# Fitting a nanobody to a BFN domain-containing protein

A tryptophan on a beta strand is the landmark of this site on a BFN domain-containing protein from Actinomycetota. Its broad indole ring offers a binder a surface to lean against, and its backbone offers hydrogen bonds. All structures and binding outcomes here were computed, not measured.

Target sequence: MIQVEIVGVRIEMPSNQPLVLLKEQLGERHIPIWIGASEATAIALAEQGVVPPRPLTHDLLCGVVAALGHRIVRVNLTKVEDGVFFAELVFDDGTTVGSRASDAIAVAQRADCSIWAAEALVEEAGVLIADHDDDAETTDADAEAKERQVRQFREFLNDVEPEDFDK

Starting nanobody: EVQLVESGGGLVQPGRSLTLSCAASGFTSKITTMGWYRQAPGKQRELVAAILGLSIYYADSVKGRFTISRDNAKNSIYLQMNSLRPEDTALYYCAASPFLIDSKKYWGQGTQVTVSS

This is the structural model for those sequences.
């Protein structure tokens, strides 16, 4: 098992189809995963430190686990089959529950637990991003690209209807 | 120079199958989203399917009928289109977008798919 971290959510334009990018904590490989709009919103809110006034679905899930006297202690990405990523939630009593990767990532953020990936999954799905030398400068174009991604994601969030969050 | 070359379009009867191919060359980035878009007359170009690494996306209108695949050795992607319908008639474009470089997409010239009896 290899520990991974969330790099962020990216939006494919013009379709507005989100993906989440994970990275090896102690390596250079990245794992891109296409995700749904609601899961992308949940992941992005947690990454931005936004706490909604009412619990969203992933917050509620963690609350139910805690109300039953248990805790989610880690999340594992277990395999990829035909472009679909599989995950599991691991509980403090050793119980495991299967999950979509997107939900498991959103849950891990709220449970404040580590995300792990099977070595075989990282070997198959992992990609190397950085091709720049250390002396490569951050260009104005790179900075503008990052700002555009943030703006595009902000616009995507604004298209999500408020009723999805229960006023 | 980045180049995308599509092939495999044509005229087919409803219910039949067709395979589109796209060969890519000239990319310097190791990470590239590749995909298929289509544009019917009088409509906006829409995403049909995309692949990034092993992660795959399909539009709802084609899910279960179309399959995207990638051959890294040939630097190519494919679109297997099964159970074709008249509404799948469109100009199909291969597209590629280097990850972490802003929204710049490279487009092929397109290949026509016509589904009619």
């Amino acid at each position: 098992m290899i520990q991974v971290e969330i790099v962020g959510v990216r939006i494919e334009m013009p379709s507005n189809q989100p993906l989440v990018l994970l990275k090896e904590q102690l390596g250079e490989r990245h794992i891109p995963i296409w995700i749904g709009a609601s899961e992308a919103t949940a992941i992005a809110l947690a990454e931005q430190g936004v706490v909604p006034p009412r619990p969203l679905t992933h917050d509620l899930l963690c609350g139910v686990v805690a109300a039953l006297g248990h805790r989610i202690v880690r999340v594992n990405l277990t395999k990829v089959e035909d472009g679909v990523f599989f995950a599991e939630l691991v509980f403090d009593d050793g119980t495991t529950v299967g999950s979509r990767a997107s939900d498991a990532i959103a849950v891990a953020q709220r449970a404040d637990c580590s995300i792990w990936a099977a070595e075989a999954l990282v070997e198959e799905a992992g990609v190397l991003i950085a091709d720049h030398d250390d002396d490569a400068e951050t260009t104005d174009a790179d900075a503008e690209a990052k700002e555009r991604q943030v703006r595009q994601f902000r616009e995507f969030l604004n298209d999500v209807e408020p009723e999805d969050f229960d006023k | 120079e980045v180049q995308l070359v599509e092939s495999g379009g044509g005229l087919v009867q409803p219910g039949r199958s067709l395979t589109l191919s796209c060969a890519a060359s000239g990319f310097t980035s190791k990470i590239t989203t590749m995909g298929w878009y289509r544009q019917a007359p009088g409509k906006q170009r829409e995403l049909v399917a995309a692949i990034l690494g092993l992660s795959i996306y399909y539009a709802d209108s084609v899910k279960g009928r179309f399959t995207i695949s990638r051959d890294n050795a040939k630097n190519s992607i494919y679109l297997q289109m099964n159970s074709l319908r008249p509404e799948d008639t469109a100009l199909y474009y291969c597209a590629a977008s280097p990850f972490l470089i802003d929204s710049k997409k490279y487009w092929g010239q397109g290949t026509q798919v016509t589904v009619s009896s």

Numbering runs sequentially along each chain, without an antibody scheme, and the tryptophan is the target's W34. In the starting model, the binder's CDR2 lay around it, while CDR1 rested on the target loop from V127 to I129. CDR3 formed salt bridges with target E12 and R148, and framework residues reached target E12, S15 and Q17.

## CDR3 and the target's E12 to S15 stretch

The first design combined F99W and K105D in CDR3, and predicted binding was far weaker. Binder F99 had no consistent contact, but K105 had made the salt bridge with target E12 and a hydrogen bond to the backbone of target M13. The variant could not be placed reliably. An aspartate might repel E12 and a tryptophan might crowd the interface, but the two effects could not be separated.

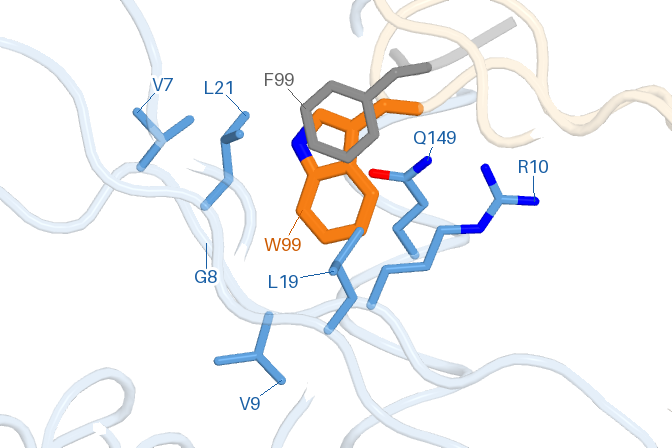
F99W near target R10, L19 and L21, with the old side chain in gray, the new one in orange and target residues in blue. The close-ups each come from a single predicted structure, whose polar contacts are dashed; the text goes by what most predictions agree on, which may be fewer bonds.

K105P, also made on the starting nanobody, gave far stronger predicted binding and became the best design so far. Proline gave up the lysine's salt bridge and hydrogen bond and settled against target P14. The pose shifted: binder T33 met target E12, and framework Y37 exchanged its hydrogen bond with E12 for one to the backbone of target S15, which it also rested against. A compact, rigid ring probably let the binder sit better along this loop, outweighing the lost charge pair.

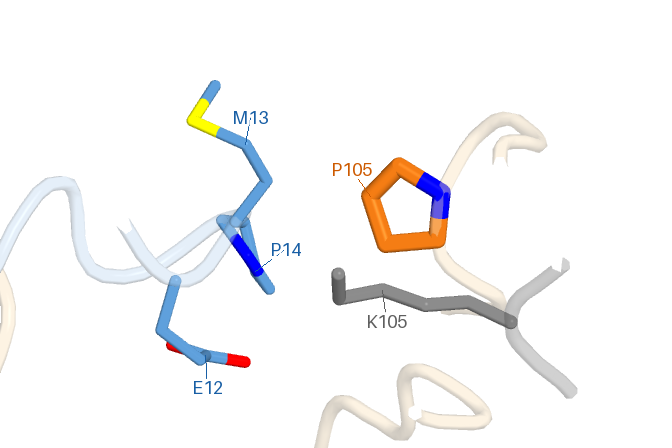
K105P beside target E12, M13 and P14.

## The CDR2 turn and the P14 contact

With P105 carried forward, G53S and L54F were made together in CDR2, and predicted binding became much weaker. Binder G53 had only grazed target V127, while L54 had lain against target V80, E124 and A125. No dependable pose emerged. The turn may need glycine's backbone freedom, or it may lack room for a phenyl ring.

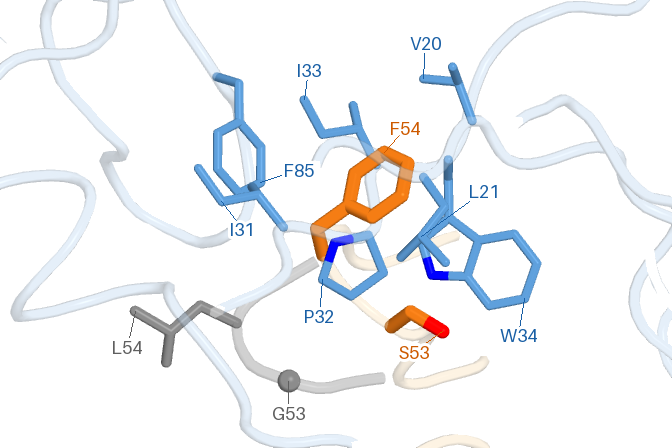
G53S and L54F laid onto the earlier design's pose, near target P32, I33, W34 and F85.

P105V in CDR3 weakened predicted binding sharply. Valine still touched target P14 and also reached M13, but the pose moved. Binder S97 lost its hydrogen bond to the M13 backbone and binder I31 left target V127, although binder L52 gained contact with target W34. A small nonpolar side chain was apparently not enough at 105, which suggests that proline's ring shape or backbone constraint mattered.

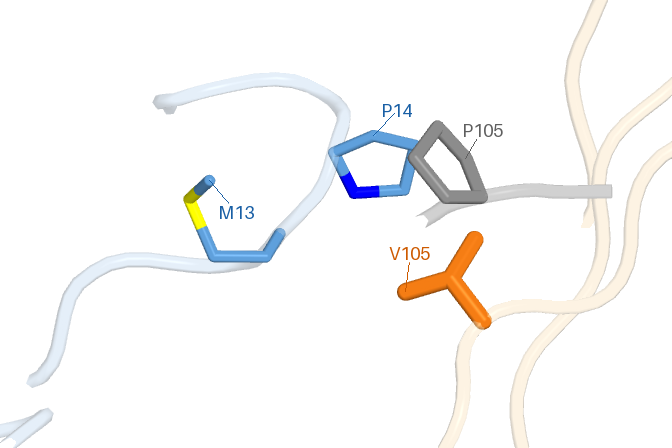
P105V next to target M13 and P14.

## CDR2 along the W34 strand

Pairing G53S with S55K left predicted binding far weaker than for the best design so far. Binder S55 had hydrogen-bonded to the backbone of target W34 and nestled against target F85, whereas the variant had no trustworthy placement. A long, charged lysine seems a poor substitute so close to a strand, though the loss of glycine at 53 could also have contributed.

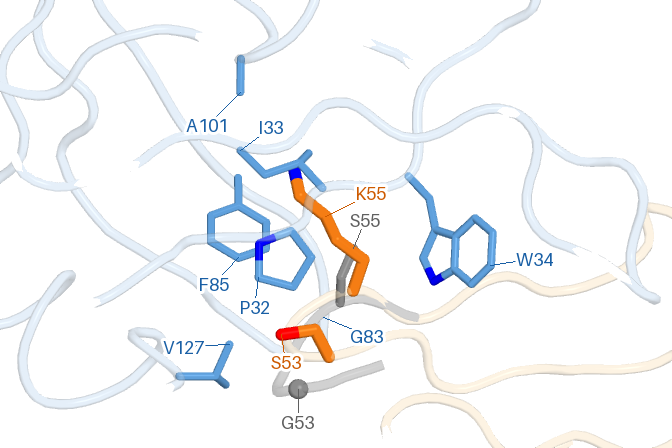
G53S and S55K laid onto the earlier design's pose, with target W34, F85 and V127.

Predicted binding also fell steeply with L52D. The binder's leucine had covered target P32, and the aspartate variant found no convincing pose. The likely cost was putting a carboxylate, which prefers water or a polar partner, against a nonpolar proline ring.

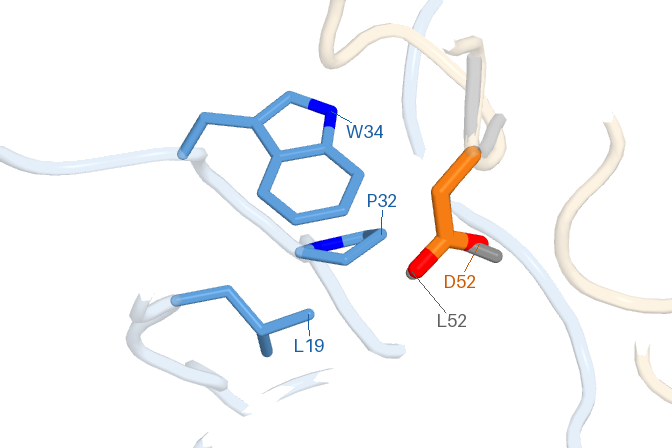
L52D overlaid on the earlier design's pose, near target L19, P32 and W34.

S55Y on its own made predicted binding much weaker. Serine's contacts with target W34 and F85 gave way to an uncertain placement of the whole binder. Tyrosine also has a hydroxyl, but carries it at the far end of a large ring, so this position probably depended on a polar group held close to the main chain.

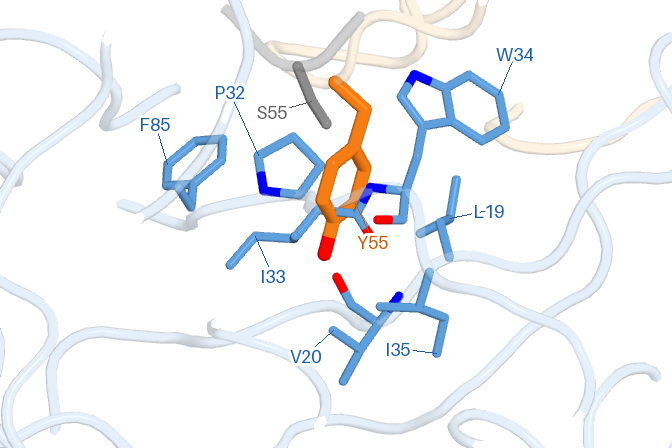
S55Y overlaid on the earlier design's pose, among target I33, W34, I35 and F85.

A design with L52Y in CDR2 and F99G in CDR3 was predicted to bind far more weakly. In the best design so far, binder L52 sat on target P32, and F99 now lay against target R10, L21 and I129. The variant could not be positioned with any certainty. Glycine removed an aromatic surface and tyrosine added bulk beside the strand, and either might have been responsible.

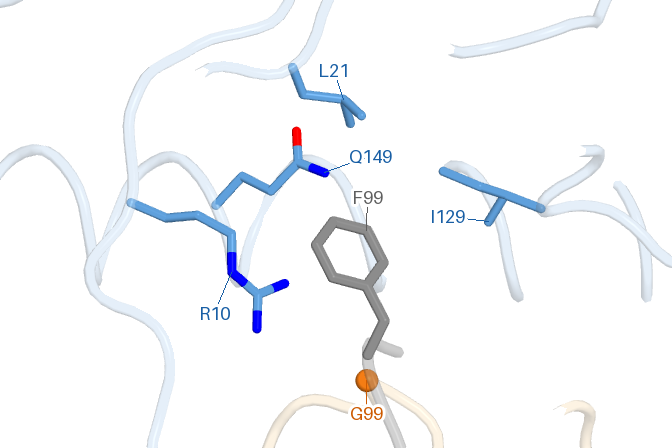
F99G laid onto the earlier design's pose, with target R10, L21 and I129.

L54A in CDR2 strengthened predicted binding and joined P105 in the best design so far. Alanine kept the contacts with target V80 and A125 but did not reach E124 in this model. Elsewhere, binder L52 gained contact with target W34 as binder A50 lost it, and binder L100 met target R10. A methyl group seemed sufficient here, and the smaller side chain may have let the loops settle more comfortably.

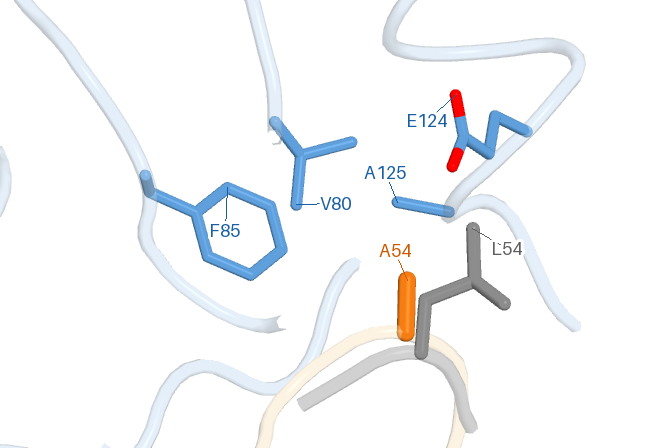
L54A with target V80, F85, E124 and A125.

## CDR3 at R148 and the M13 backbone

On that background, D102T led to far weaker predicted binding. The binder's aspartate had leaned on target R148 and formed a salt bridge with it. Threonine instead touched target F156, with the nanobody in a different pose. The charge pair plausibly helped hold CDR3 against the helix carrying R148.

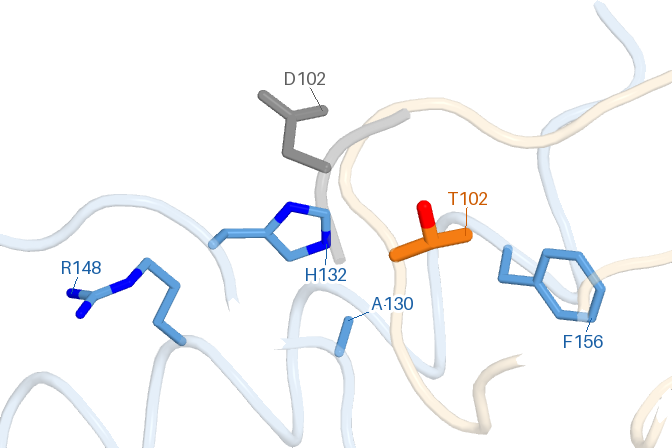
D102T with target A130, H132, R148 and F156.

S97H left predicted binding about the same and was not kept. Histidine hydrogen-bonded to the backbone of target M13, just as serine had. The position evidently had room for a larger side chain that could do the same job.

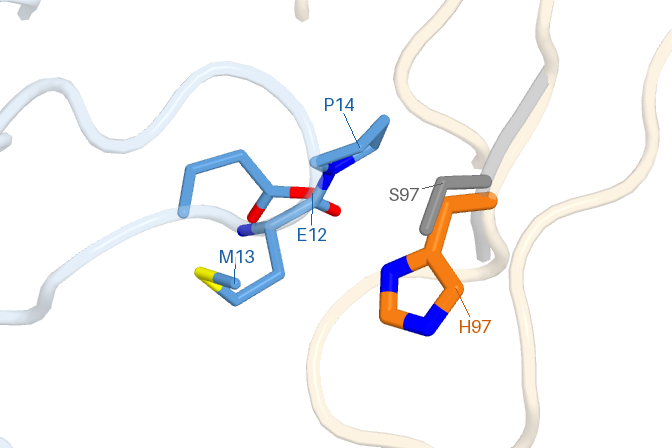
S97H beside target E12, M13 and P14.

With S97D at the same position, predicted binding was much weaker. The hydrogen bond to target M13 disappeared, and the new negative charge sat close to target E12. Binder T33 lost a hydrogen bond to E12, binder S55 lost the one from its own backbone to target W34, and binder I31 left target V127. New contacts of binder A50 with W34 and L52 with target L19 did not compensate. Since histidine was tolerated, repulsion and the missing hydrogen bond donor are likelier causes than size.

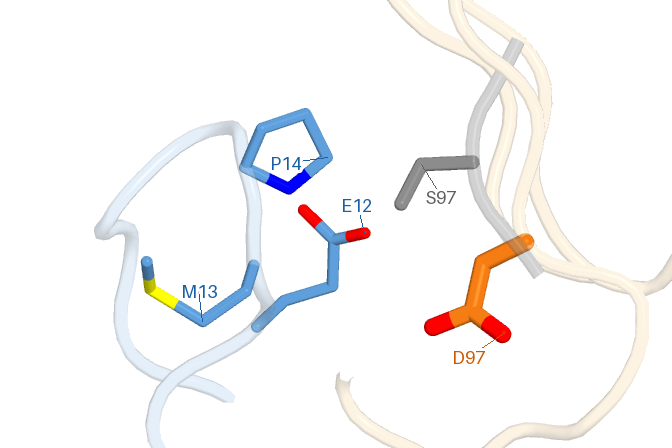
S97D beside target E12, M13 and P14.

## Around Q17, H132 and R148

Y57N in CDR2 made no appreciable difference to predicted binding, so tyrosine stayed. Asparagine still touched target W34 but gave up the packing and hydrogen bond with target Q17. The hydrogen bonds from binder T33 to target E12 and from the binder's S55 backbone to W34 also went. These interactions appear to have been dispensable in this setting.

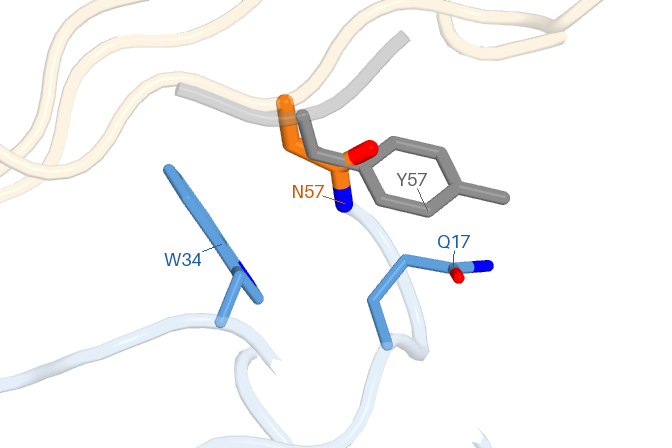
Y57N with target Q17 and W34.

Predicted binding was essentially unchanged by K30R in CDR1, which was also set aside. The lysine had no stable partner, and arginine only brushed target H132, while binder L100 lost its contact with target R10. Exchanging one positive side chain for another at a loosely engaged position probably offered little.

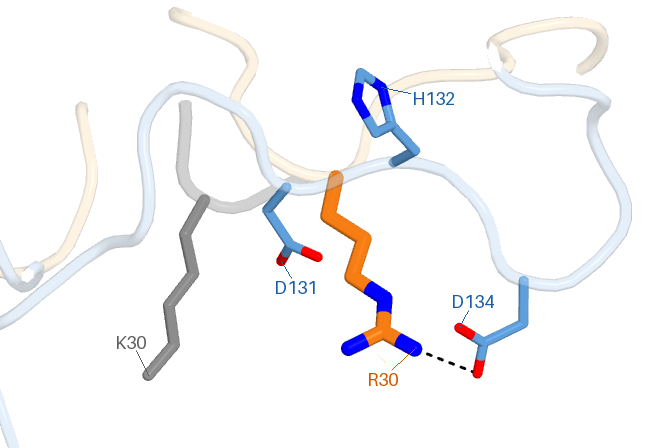
K30R near target D131, H132 and D134, with the old binder laid onto the new pose.

D102Q in CDR3 gave weaker predicted binding. Glutamine rested on target A145, without the aspartate's packing or salt bridge at R148. The penalty was smaller than with threonine, but both neutral replacements lost ground, supporting the inference that a negative charge suited this spot.

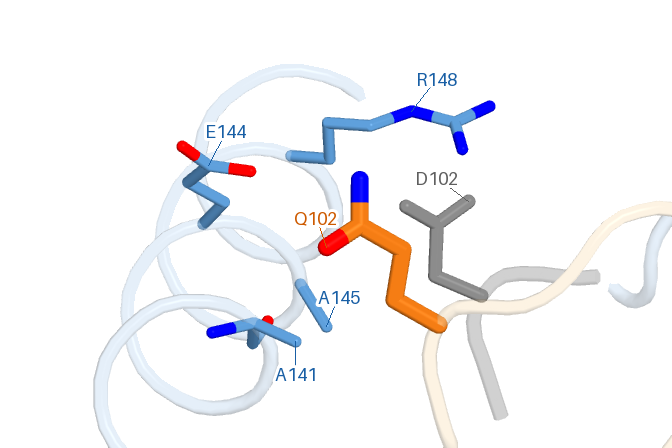
D102Q with target A141, E144, A145 and R148.

## CDR1 and CDR2 between V127 and W34

K30I and S55L together weakened predicted binding greatly. Binder K30 had lacked a regular contact, whereas S55 had been tucked against target I33, W34 and F85 and hydrogen-bonded to W34. No reliable pose was found. Leucine is larger than serine and has no hydroxyl, making it the more natural suspect, although this design did not isolate it.

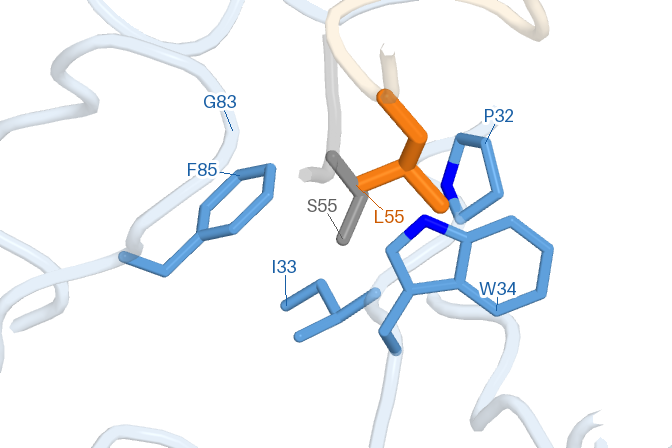
S55L among target P32, I33, W34, G83 and F85.

Combining I31A in CDR1 with Y57N in CDR2 produced stronger predicted binding, and both edits were carried forward with A54 and P105. Alanine kept the isoleucine's contact with target V127, and asparagine again held target W34 while releasing Q17. Binder K30 gained a hydrogen bond to the backbone of target G126, and binder S55 lost the one from its own backbone to W34. Because Y57N alone had been neutral, the gain probably came from I31A, by itself or in concert with N57. A shorter side chain may have let CDR1 approach the target loop more closely.

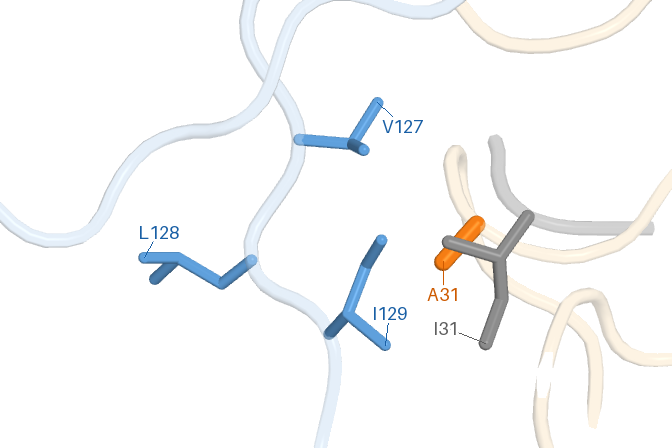
I31A against target V127, L128 and I129.

K30R, tried again in this new setting, left predicted binding about level, and lysine was retained. Both side chains hydrogen-bonded to the backbones of target E124 and G126, though arginine lacked lysine's contact with V127. Backbone carbonyls accept hydrogen bonds from either residue, which may explain the tie.

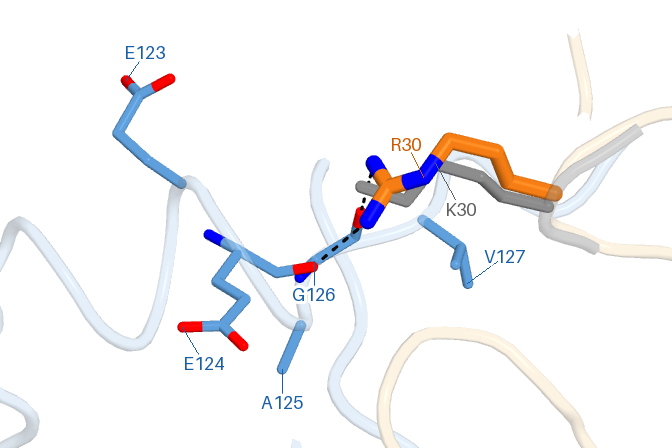
K30R with target E124, A125, G126 and V127.

## What this target wants from a binder

The best design overall carried I31A, L54A, Y57N and K105P, and its predicted binding was far stronger than the starting nanobody's, with a confidently modelled interface.

Final sequence: EVQLVESGGGLVQPGRSLTLSCAASGFTSKATTMGWYRQAPGKQRELVAAILGASINYADSVKGRFTISRDNAKNSIYLQMNSLRPEDTALYYCAASPFLIDSKPYWGQGTQVTVSS

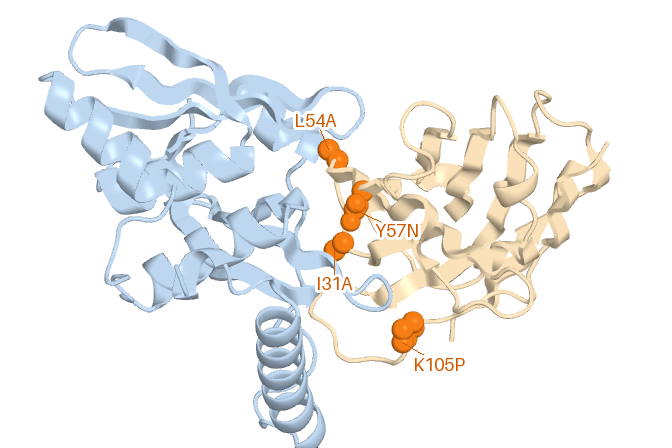
The whole final complex, with the target in pale blue, the binder in pale orange and the side chains that differ from the start as orange spheres.

The predictions favor a compact CDR2 around target W34. That means a nonpolar L52 against target P32 and W34, a small A54 by target V80 and A125, and S55 hydrogen-bonded to the W34 backbone. Position 57 can reach W34 with either tyrosine or asparagine. In CDR1, they favor a small residue at 31 against target V127, seen together with N57, and lysine or arginine at 30 to meet the backbone of target E124 and G126.

In CDR3, they favor proline at 105 against target P14, with framework Y37 alongside at target S15, a hydrogen bond donor at 97 for the target's M13 backbone, and aspartate at 102 opposite target R148. Binder F99 and L100 cover the patch around target R10 and I129, although neither was tested alone.

The changes to avoid, by these predictions, are an acidic residue at 52 or 97, a bulky one at 55, a neutral one at 102 and valine in place of P105. Serine at 53, phenylalanine at 54 and replacements of F99 appeared only in paired edits with far weaker predicted binding, so the case against each is less certain.